# Mutational analysis of a minibinder designed against the toxin RelE

The target is RelE from Pseudomonadota, an mRNA interferase toxin that cleaves mRNA on the ribosome. The modelled binding site spans helices of RelE and the strands beside them, and the binder is a 64-residue helical miniprotein.

Target sequence: MGVEYVVEWDPKALKELRKLDGAVRLQFLKKLEERQGRPRVPGDALHGMKDCYKIKLRGAGYRLVYRVEDERIVILVLAIGKRERSLVYEQAGKR

Starting binder sequence: IPKAKRSELQAEFLYYAIEGDMKAFRALMEKEGMSVDDVRKLAEKFSPKTEKLVLEGVERAEAQ

Predicted complex (target, then binder):
């Protein structure tokens, strides 16, 4: 457990974070904190998006997508949005 | 301040710094009762690039 990853934000993902209901926002931030020591979670890996993972919130239809950048020891949050029509994953892919 | 609240404040200061919205940056400091030093401590948990952006926001907010 020698290394803790630092969270960085794509500017568009920050804008999406600010639009969330406060309770949902805090849950995502807590989940991100929990992953900072071990950010690669196999069960949440996104097929077709190298080094990318999702966080889901119980009971909410929102997803947060991040990329792990081992060289910089960073979790880069790429997108936050509802799962509907895979939009959040498409947005993350363009960032 | 709970850890999740600190993370929320970190994201908000970063957002206002990137947008150049120093009125909102300063208003957040006032709302939370945070000094310049409090915001600097909050920024220490960022990567160096992100920390620099927030610290520049502090300097701009002080100039007003």
């Amino acid at each position: 457990m020698g290394v803790e990853y630092v969270v960085e934000w794509d500017p568009k993902a920050l804008k999406e974070l600010r639009k969330l209901d406060g309770a949902v926002r805090l849950q995502f931030l807590k989940k991100l904190e929990e992953r900072q020591g071990r950010p690669r979670v196999p069960g949440d890996a996104l097929h077709g998006m190298k080094d990318c993972y999702k966080i889901k919130l119980r009971g909410a239809g929102y997803r947060l997508v991040y990329r792990v950048e081992d060289e910089r020891i960073v979790i880069l949050v790429l997108a936050i949005g509802k799962r509907e029509r895979s939009l959040v994953y498409e947005q993350a892919g363009k960032r | 301040i709970p850890k999740a609240k600190r993370s929320e404040l970190q994201a908000e200061f970063l957002y206002y710094a990137i947008e150049g919205d120093m009125k909102a940056f300063r208003a957040l400091m006032e709302k939370e009762g945070m000094s310049v030093d409090d915001v600097r401590k909050l920024a220490e948990k960022f990567s160096p690039k992100t920390e620099k952006l927030v610290l520049e926001g502090v300097e701009r907010a002080e100039a007003q």

All structures and outcomes described here are computed predictions, and real binding may differ. Each candidate is made from, and compared with, the best design so far, called the reference. Residues belong to the binder unless assigned to RelE or the target.

(1) Applied to the starting binder, L14->F with Y15->R is predicted to be strongly detrimental to binding. In the reference, both residues lie in helix 1, where L14 rests against target W9 and L14, and Y15 covers target L14, K15 and R18. The candidate cannot be placed reliably on RelE. Phenylalanine may crowd the interface and arginine may be repelled by the basic target residues, but their effects cannot be separated.

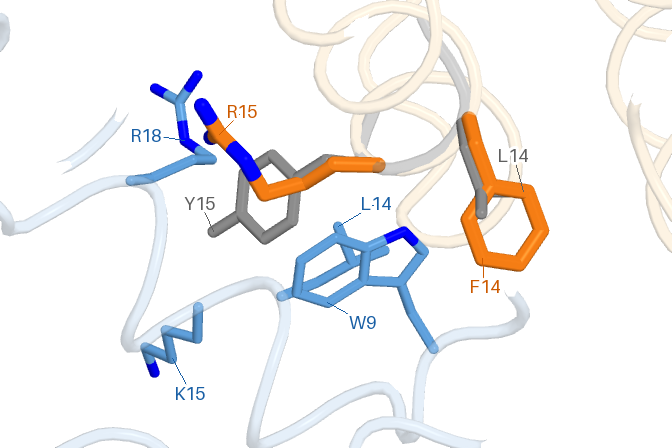
L14->F and Y15->R overlaid on the reference pose, with old side chains in gray, new ones in orange and target W9, L14, K15 and R18 in blue. Dashes in these pictures mark polar contacts in a single prediction; some don't hold up in repeat predictions, and the text doesn't count them.

(2) With K3->E, predicted binding gets worse. K3, early in helix 1, forms a salt bridge with target E33, whereas the candidate has no dependable binding mode. Placing an acid beside another acid probably turns attraction into repulsion.

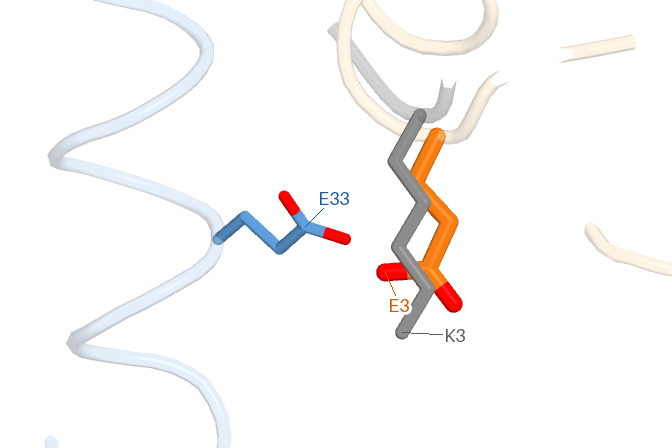
K3->E overlaid on the reference pose, beside target E33.

(3) T50->N is likely a large improvement. T50 in helix 4 only grazes target E8, while asparagine lies against that residue and hydrogen-bonds to the backbone of target W9. Elsewhere, K49 meets target E8 and S7 gains a hydrogen bond to target E33. The amide plausibly anchors helix 4 to an exposed strand edge. This candidate becomes the reference.

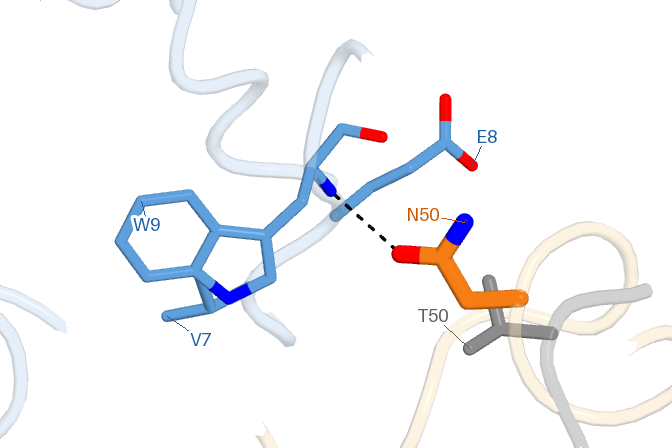
T50->N with target V7, E8 and W9.

(4) The E12->D candidate has a computed affinity similar to that of the reference. Either acid at this helix 1 position forms a salt bridge with target R18, suggesting that the pairing tolerates a shorter side chain. E12 is retained.

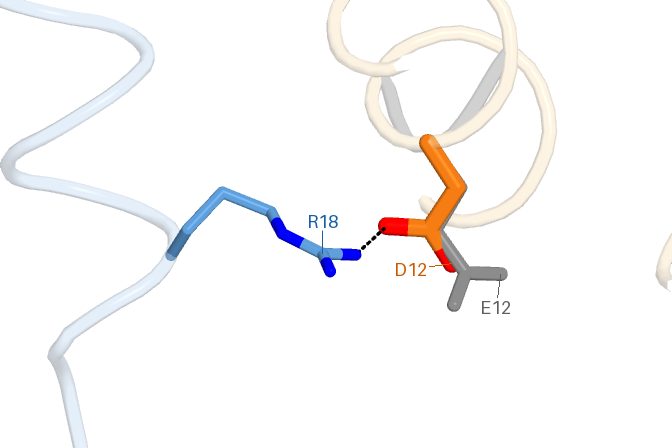
E12->D with target R18.

(5) When K3->R is introduced into the reference, modelled binding is essentially unchanged. Arginine keeps the contact with target E33 and adds a salt bridge to target E4, in a loop. The added pairing brings no evident benefit, and K3 stays.

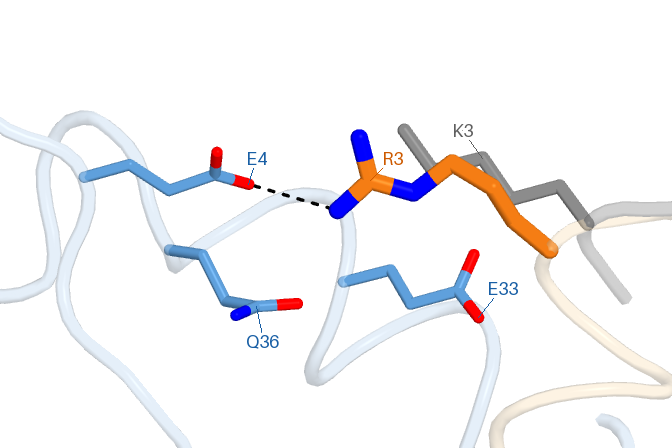
K3->R with target E4, E33 and Q36.

(6) Applied together, E12->Y and Y16->D are predicted to be highly detrimental to binding. In the reference, both helix 1 residues engage target R18, E12 through a salt bridge and Y16 through packing and a hydrogen bond. The candidate's placement is uncertain. Disrupting this arrangement around the arginine is a likely cause, although neither mutation can be blamed individually.

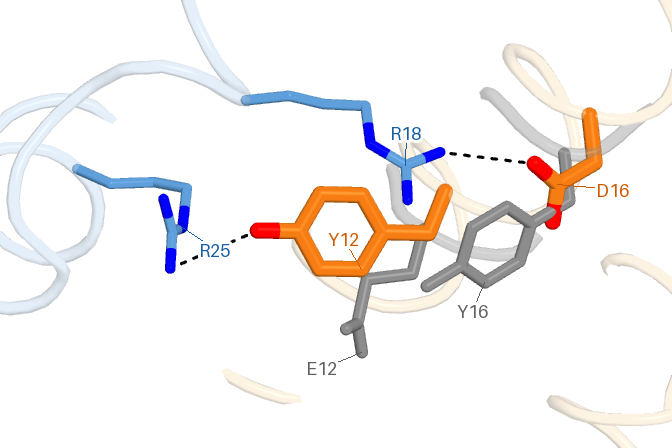
E12->Y and Y16->D with target R18 and R25.

(7) With L14->E, expected binding gets much worse. The leucine sits against target W9 and L14, and its replacement yields no trustworthy model of the complex. Burying a carboxylate against these nonpolar side chains would cost it hydration without supplying a partner charge.

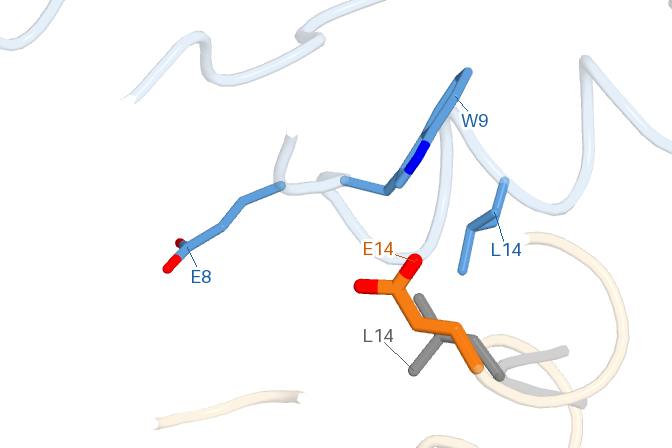
Binder L14->E with target E8, W9 and L14.

(8) Y15->Q is likely a setback. Glutamine still touches target L14 and R18, and even hydrogen-bonds to the latter, but it loses contact with target K15. The bond from S7 to target E33 also disappears. A broad ring appears to serve this surface better than a polar amide.

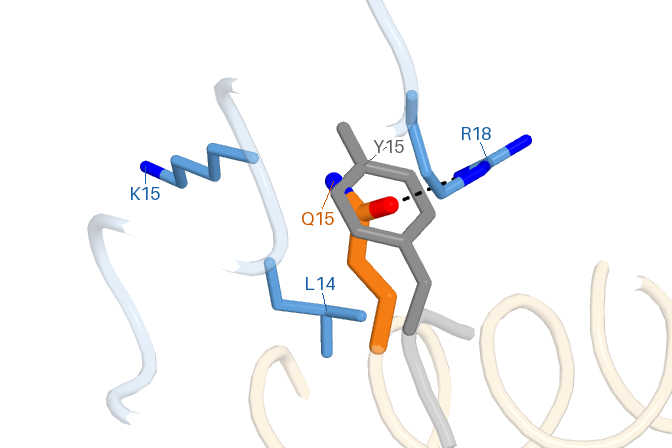
Y15->Q with target L14, K15 and R18.

(9) The candidate carrying A11->M and L14->F has a far lower predicted affinity than the reference. A11 in helix 1 lightly brushes target L14 and L17, a helical turn from where binder L14 meets target W9. No reliable pose emerges once both are enlarged. Overcrowding is plausible, and either mutation could be responsible.

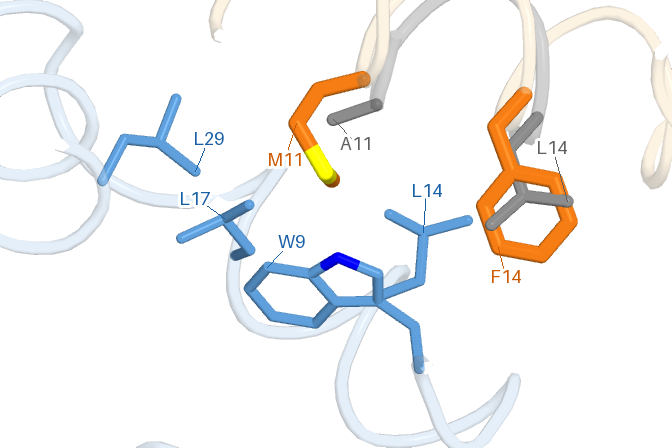
A11->M and L14->F with target W9, L14, L17 and L29.

(10) When Y16->Q and K45->F are introduced, computed binding is weakened. Glutamine gives up the tyrosine's packing and hydrogen bond with target R18, which it scarcely reaches. Position 45, in helix 3, makes only marginal contact with target V6 before and after. The contacts point toward Y16->Q, though the pair does not isolate it.

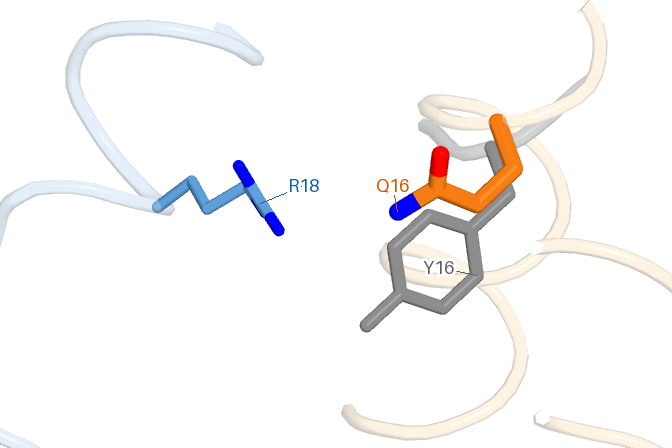
Y16->Q with target R18.

(11) Applied to the reference, A4->L with S7->L is predicted to be beneficial for binding. In helix 1, L4 reaches target L29 and K30, where alanine made little contact with RelE. L7 lies against target V7 and E33, replacing serine's contact with target L29 and its hydrogen bond to target E33. K3 gains a salt bridge to target E4, while binder E8 loses its bridge to target R25. Greater nonpolar coverage probably outweighs the polar losses, and both leucines are carried forward.

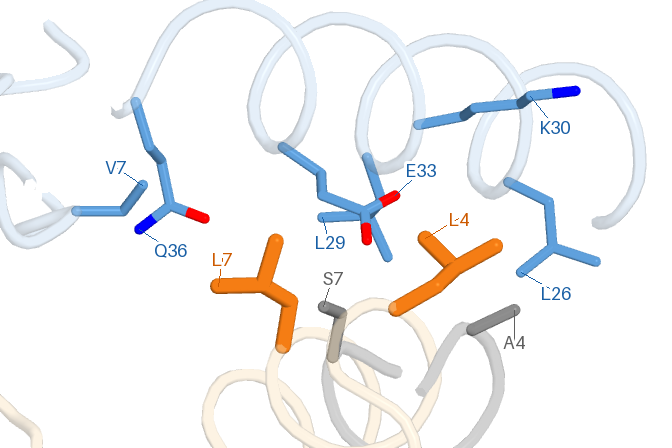
A4->L and S7->L with target V7, L26, L29, K30, E33 and Q36.

(12) With Y15->Q in the updated reference, predicted binding gets worse. Contact with target L14 and R18 persists, but target K15 is again uncovered. The agreement with candidate 8 supports a preference for a ring here.

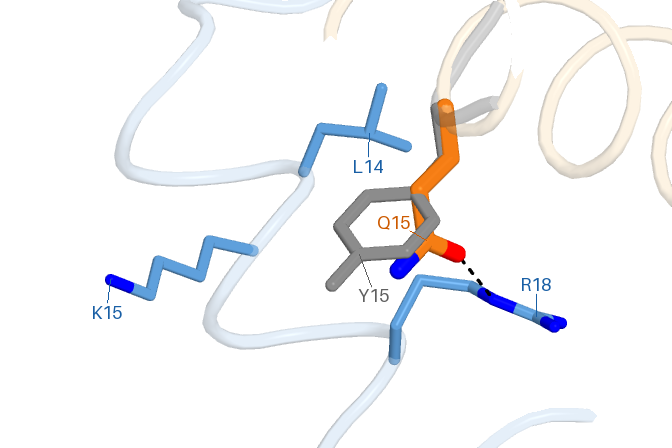
Y15->Q beside target L14, K15 and R18.

(13) K3->R with D37->E likely makes little difference. Arginine forms salt bridges with target E4 and E33, where lysine bridges only to the former, and position 37 in helix 3 has no persistent contact either way. R6 also pairs with target E4, while Y16 loses its packing against target R18. As in candidate 5, extra ion pairs bring no net gain, and neither mutation is kept.

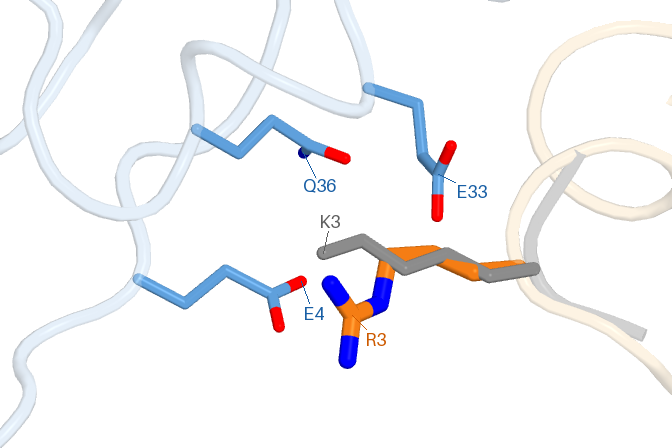
K3->R with target E4, E33 and Q36.

(14) The candidate combining L4->R and L14->N has a much lower modelled affinity. R4 keeps contact with target K30 but not target L29, and N14 leaves target W9 and hardly meets target L14. Q10 now contacts target W9 and hydrogen-bonds to the backbone of target V7, without making up the loss. Reduced nonpolar packing at either or both positions is the probable cause.

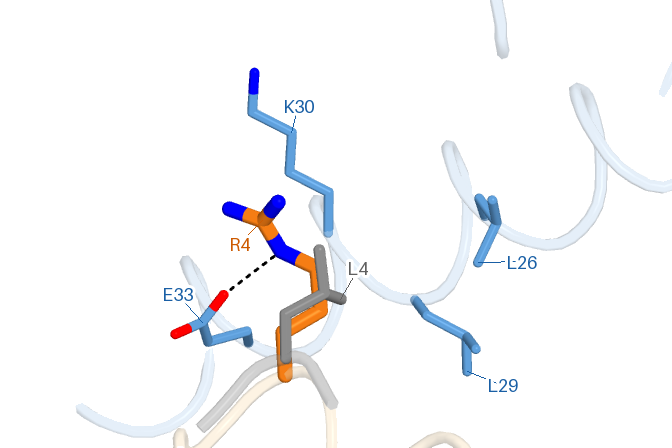
L4->R with target L26, L29, K30 and E33.

(15) When S47->Q is introduced, binding is expected to weaken. This loop serine hydrogen-bonds to target E8. Glutamine bonds to that residue through its own backbone, reaches target R72 and V74, and bonds to the backbone of target R72. A11 and F46 also gain contacts, but N50 trades its packing against target E8 and its bond to the target W9 backbone for a bond to target E8. The longer side chain may thus disturb a more valuable neighbouring interaction.

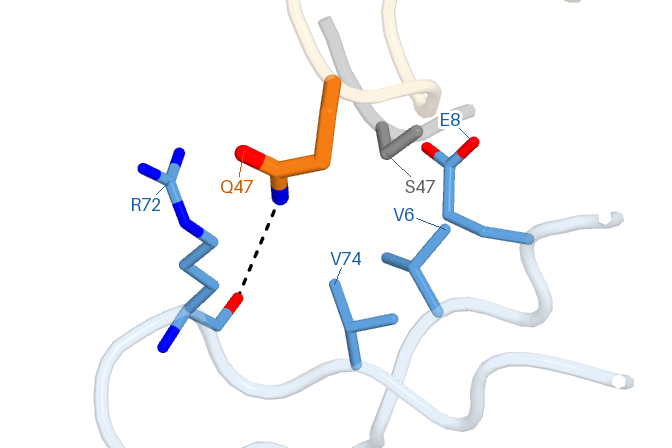
S47->Q with target V6, E8, R72 and V74.

(16) Applied together, I1->S and F46->M are predicted to benefit binding. Both lie in loops. S1 comes just within reach of target E33, where isoleucine has no lasting contact. M46 skims target V6 alone, whereas phenylalanine skims target V6, V7 and W9. These faint contacts do not explain the gain. Both mutations enter the reference.

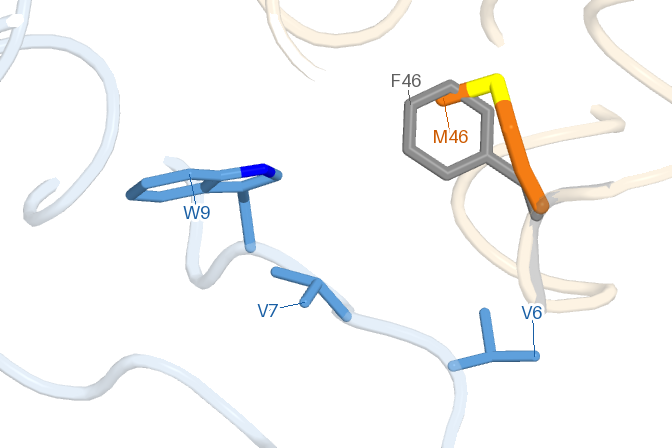
F46->M with target V6, V7 and W9.

(17) With Y15->F and I18->V, computed binding stays about where it was. F15 keeps the contacts with target L14 and R18 and adds target K15, suggesting that the hydroxyl is dispensable. Further along helix 1, V18 loses isoleucine's contact with target P11. Opposing effects could cancel, and the reference is unchanged.

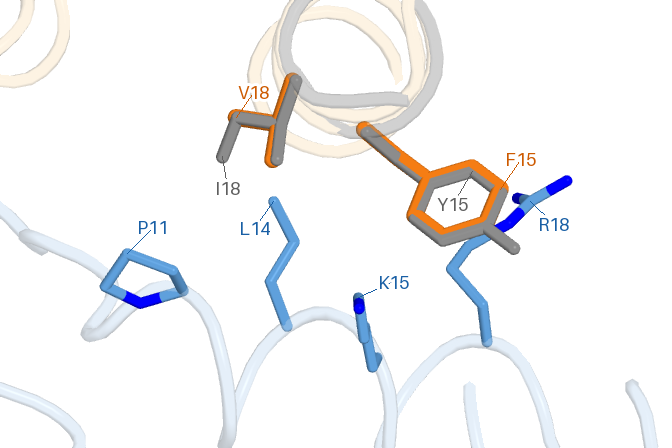
Y15->F and I18->V with target P11, L14, K15 and R18.

(18) The candidate with S1->N and A11->G has a predicted affinity close to that of the reference. Position 1 stays at the fringe of target E33. Of alanine's light contacts with target W9, L14 and L17, glycine keeps only that with target L14. Neither original side chain appears to contribute much, and the mutations are not adopted.

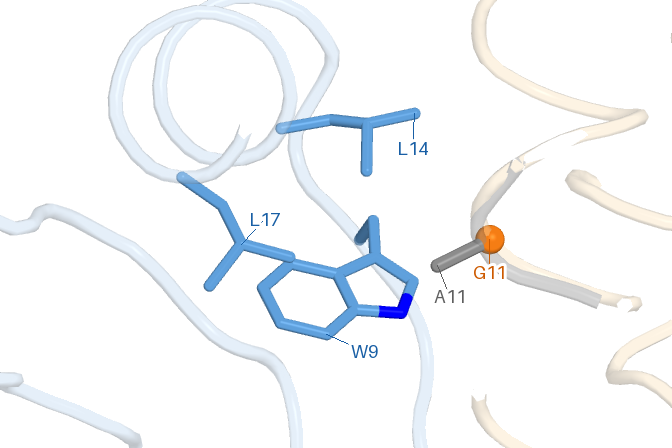
A11->G with target W9, L14 and L17.

(19) When I18->V and S47->H are introduced, modelled binding is greatly weakened. Valine again loses target P11. Histidine keeps a hydrogen bond to target E8, bonds to target R72 and touches target V74. A11 settles against target W9, but K49 leaves target E8. Since I18->V is tolerated alongside Y15->F and S47->Q is unfavorable alone, bulk at position 47 is the likelier cause, though it is not isolated here.

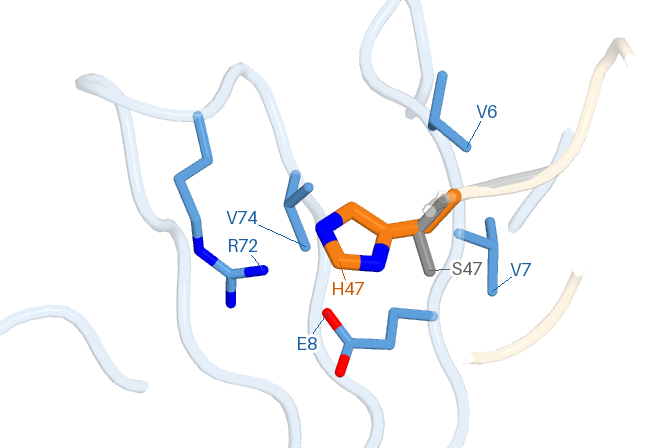
S47->H with target V6, V7, E8, R72 and V74.

The best design overall is candidate 16, which carries I1->S, A4->L, S7->L, F46->M and T50->N. Its interface is modelled with confidence, and it is predicted to bind far better than the starting binder.

Final binder sequence: SPKLKRLELQAEFLYYAIEGDMKAFRALMEKEGMSVDDVRKLAEKMSPKNEKLVLEGVERAEAQ

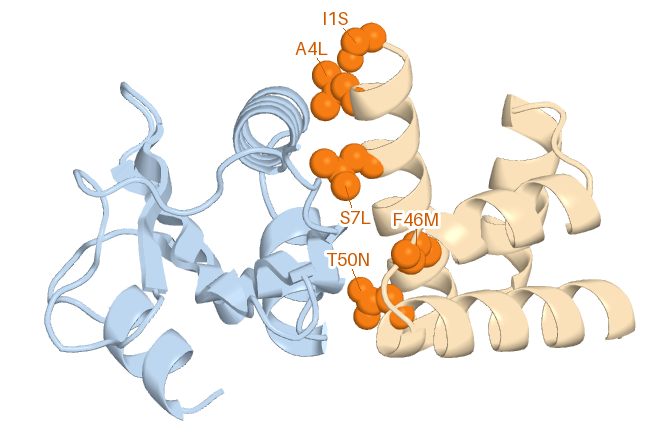
The final complex, with RelE in pale blue, the binder in pale orange and side chains that differ from the start as orange spheres.

The predictions favor a binder whose first helix presents a nonpolar face to RelE. That face has leucine at position 14 against target W9 and L14, an aromatic ring at 15, and a small residue at 11. Leucines at 4 and 7, supported as a pair, extend it over the region around target L29. Beside this face, target R18 is best met by an acid at 12 and tyrosine at 16, while lysine or arginine at 3 suits target E4 and E33. Along the target strand, the models prefer asparagine at 50, bonded to the backbone of target W9, and a compact serine at 47, bonded to target E8.

The predictions disfavor an acid at 3 or 14, glutamine at 15 and larger side chains at 47. Every combination that replaces binder L14 or Y16 also fares worse. Additional salt bridges or hydrogen bonds do not by themselves raise predicted affinity, particularly when they come at the expense of nonpolar packing or the bond from N50 to the target backbone.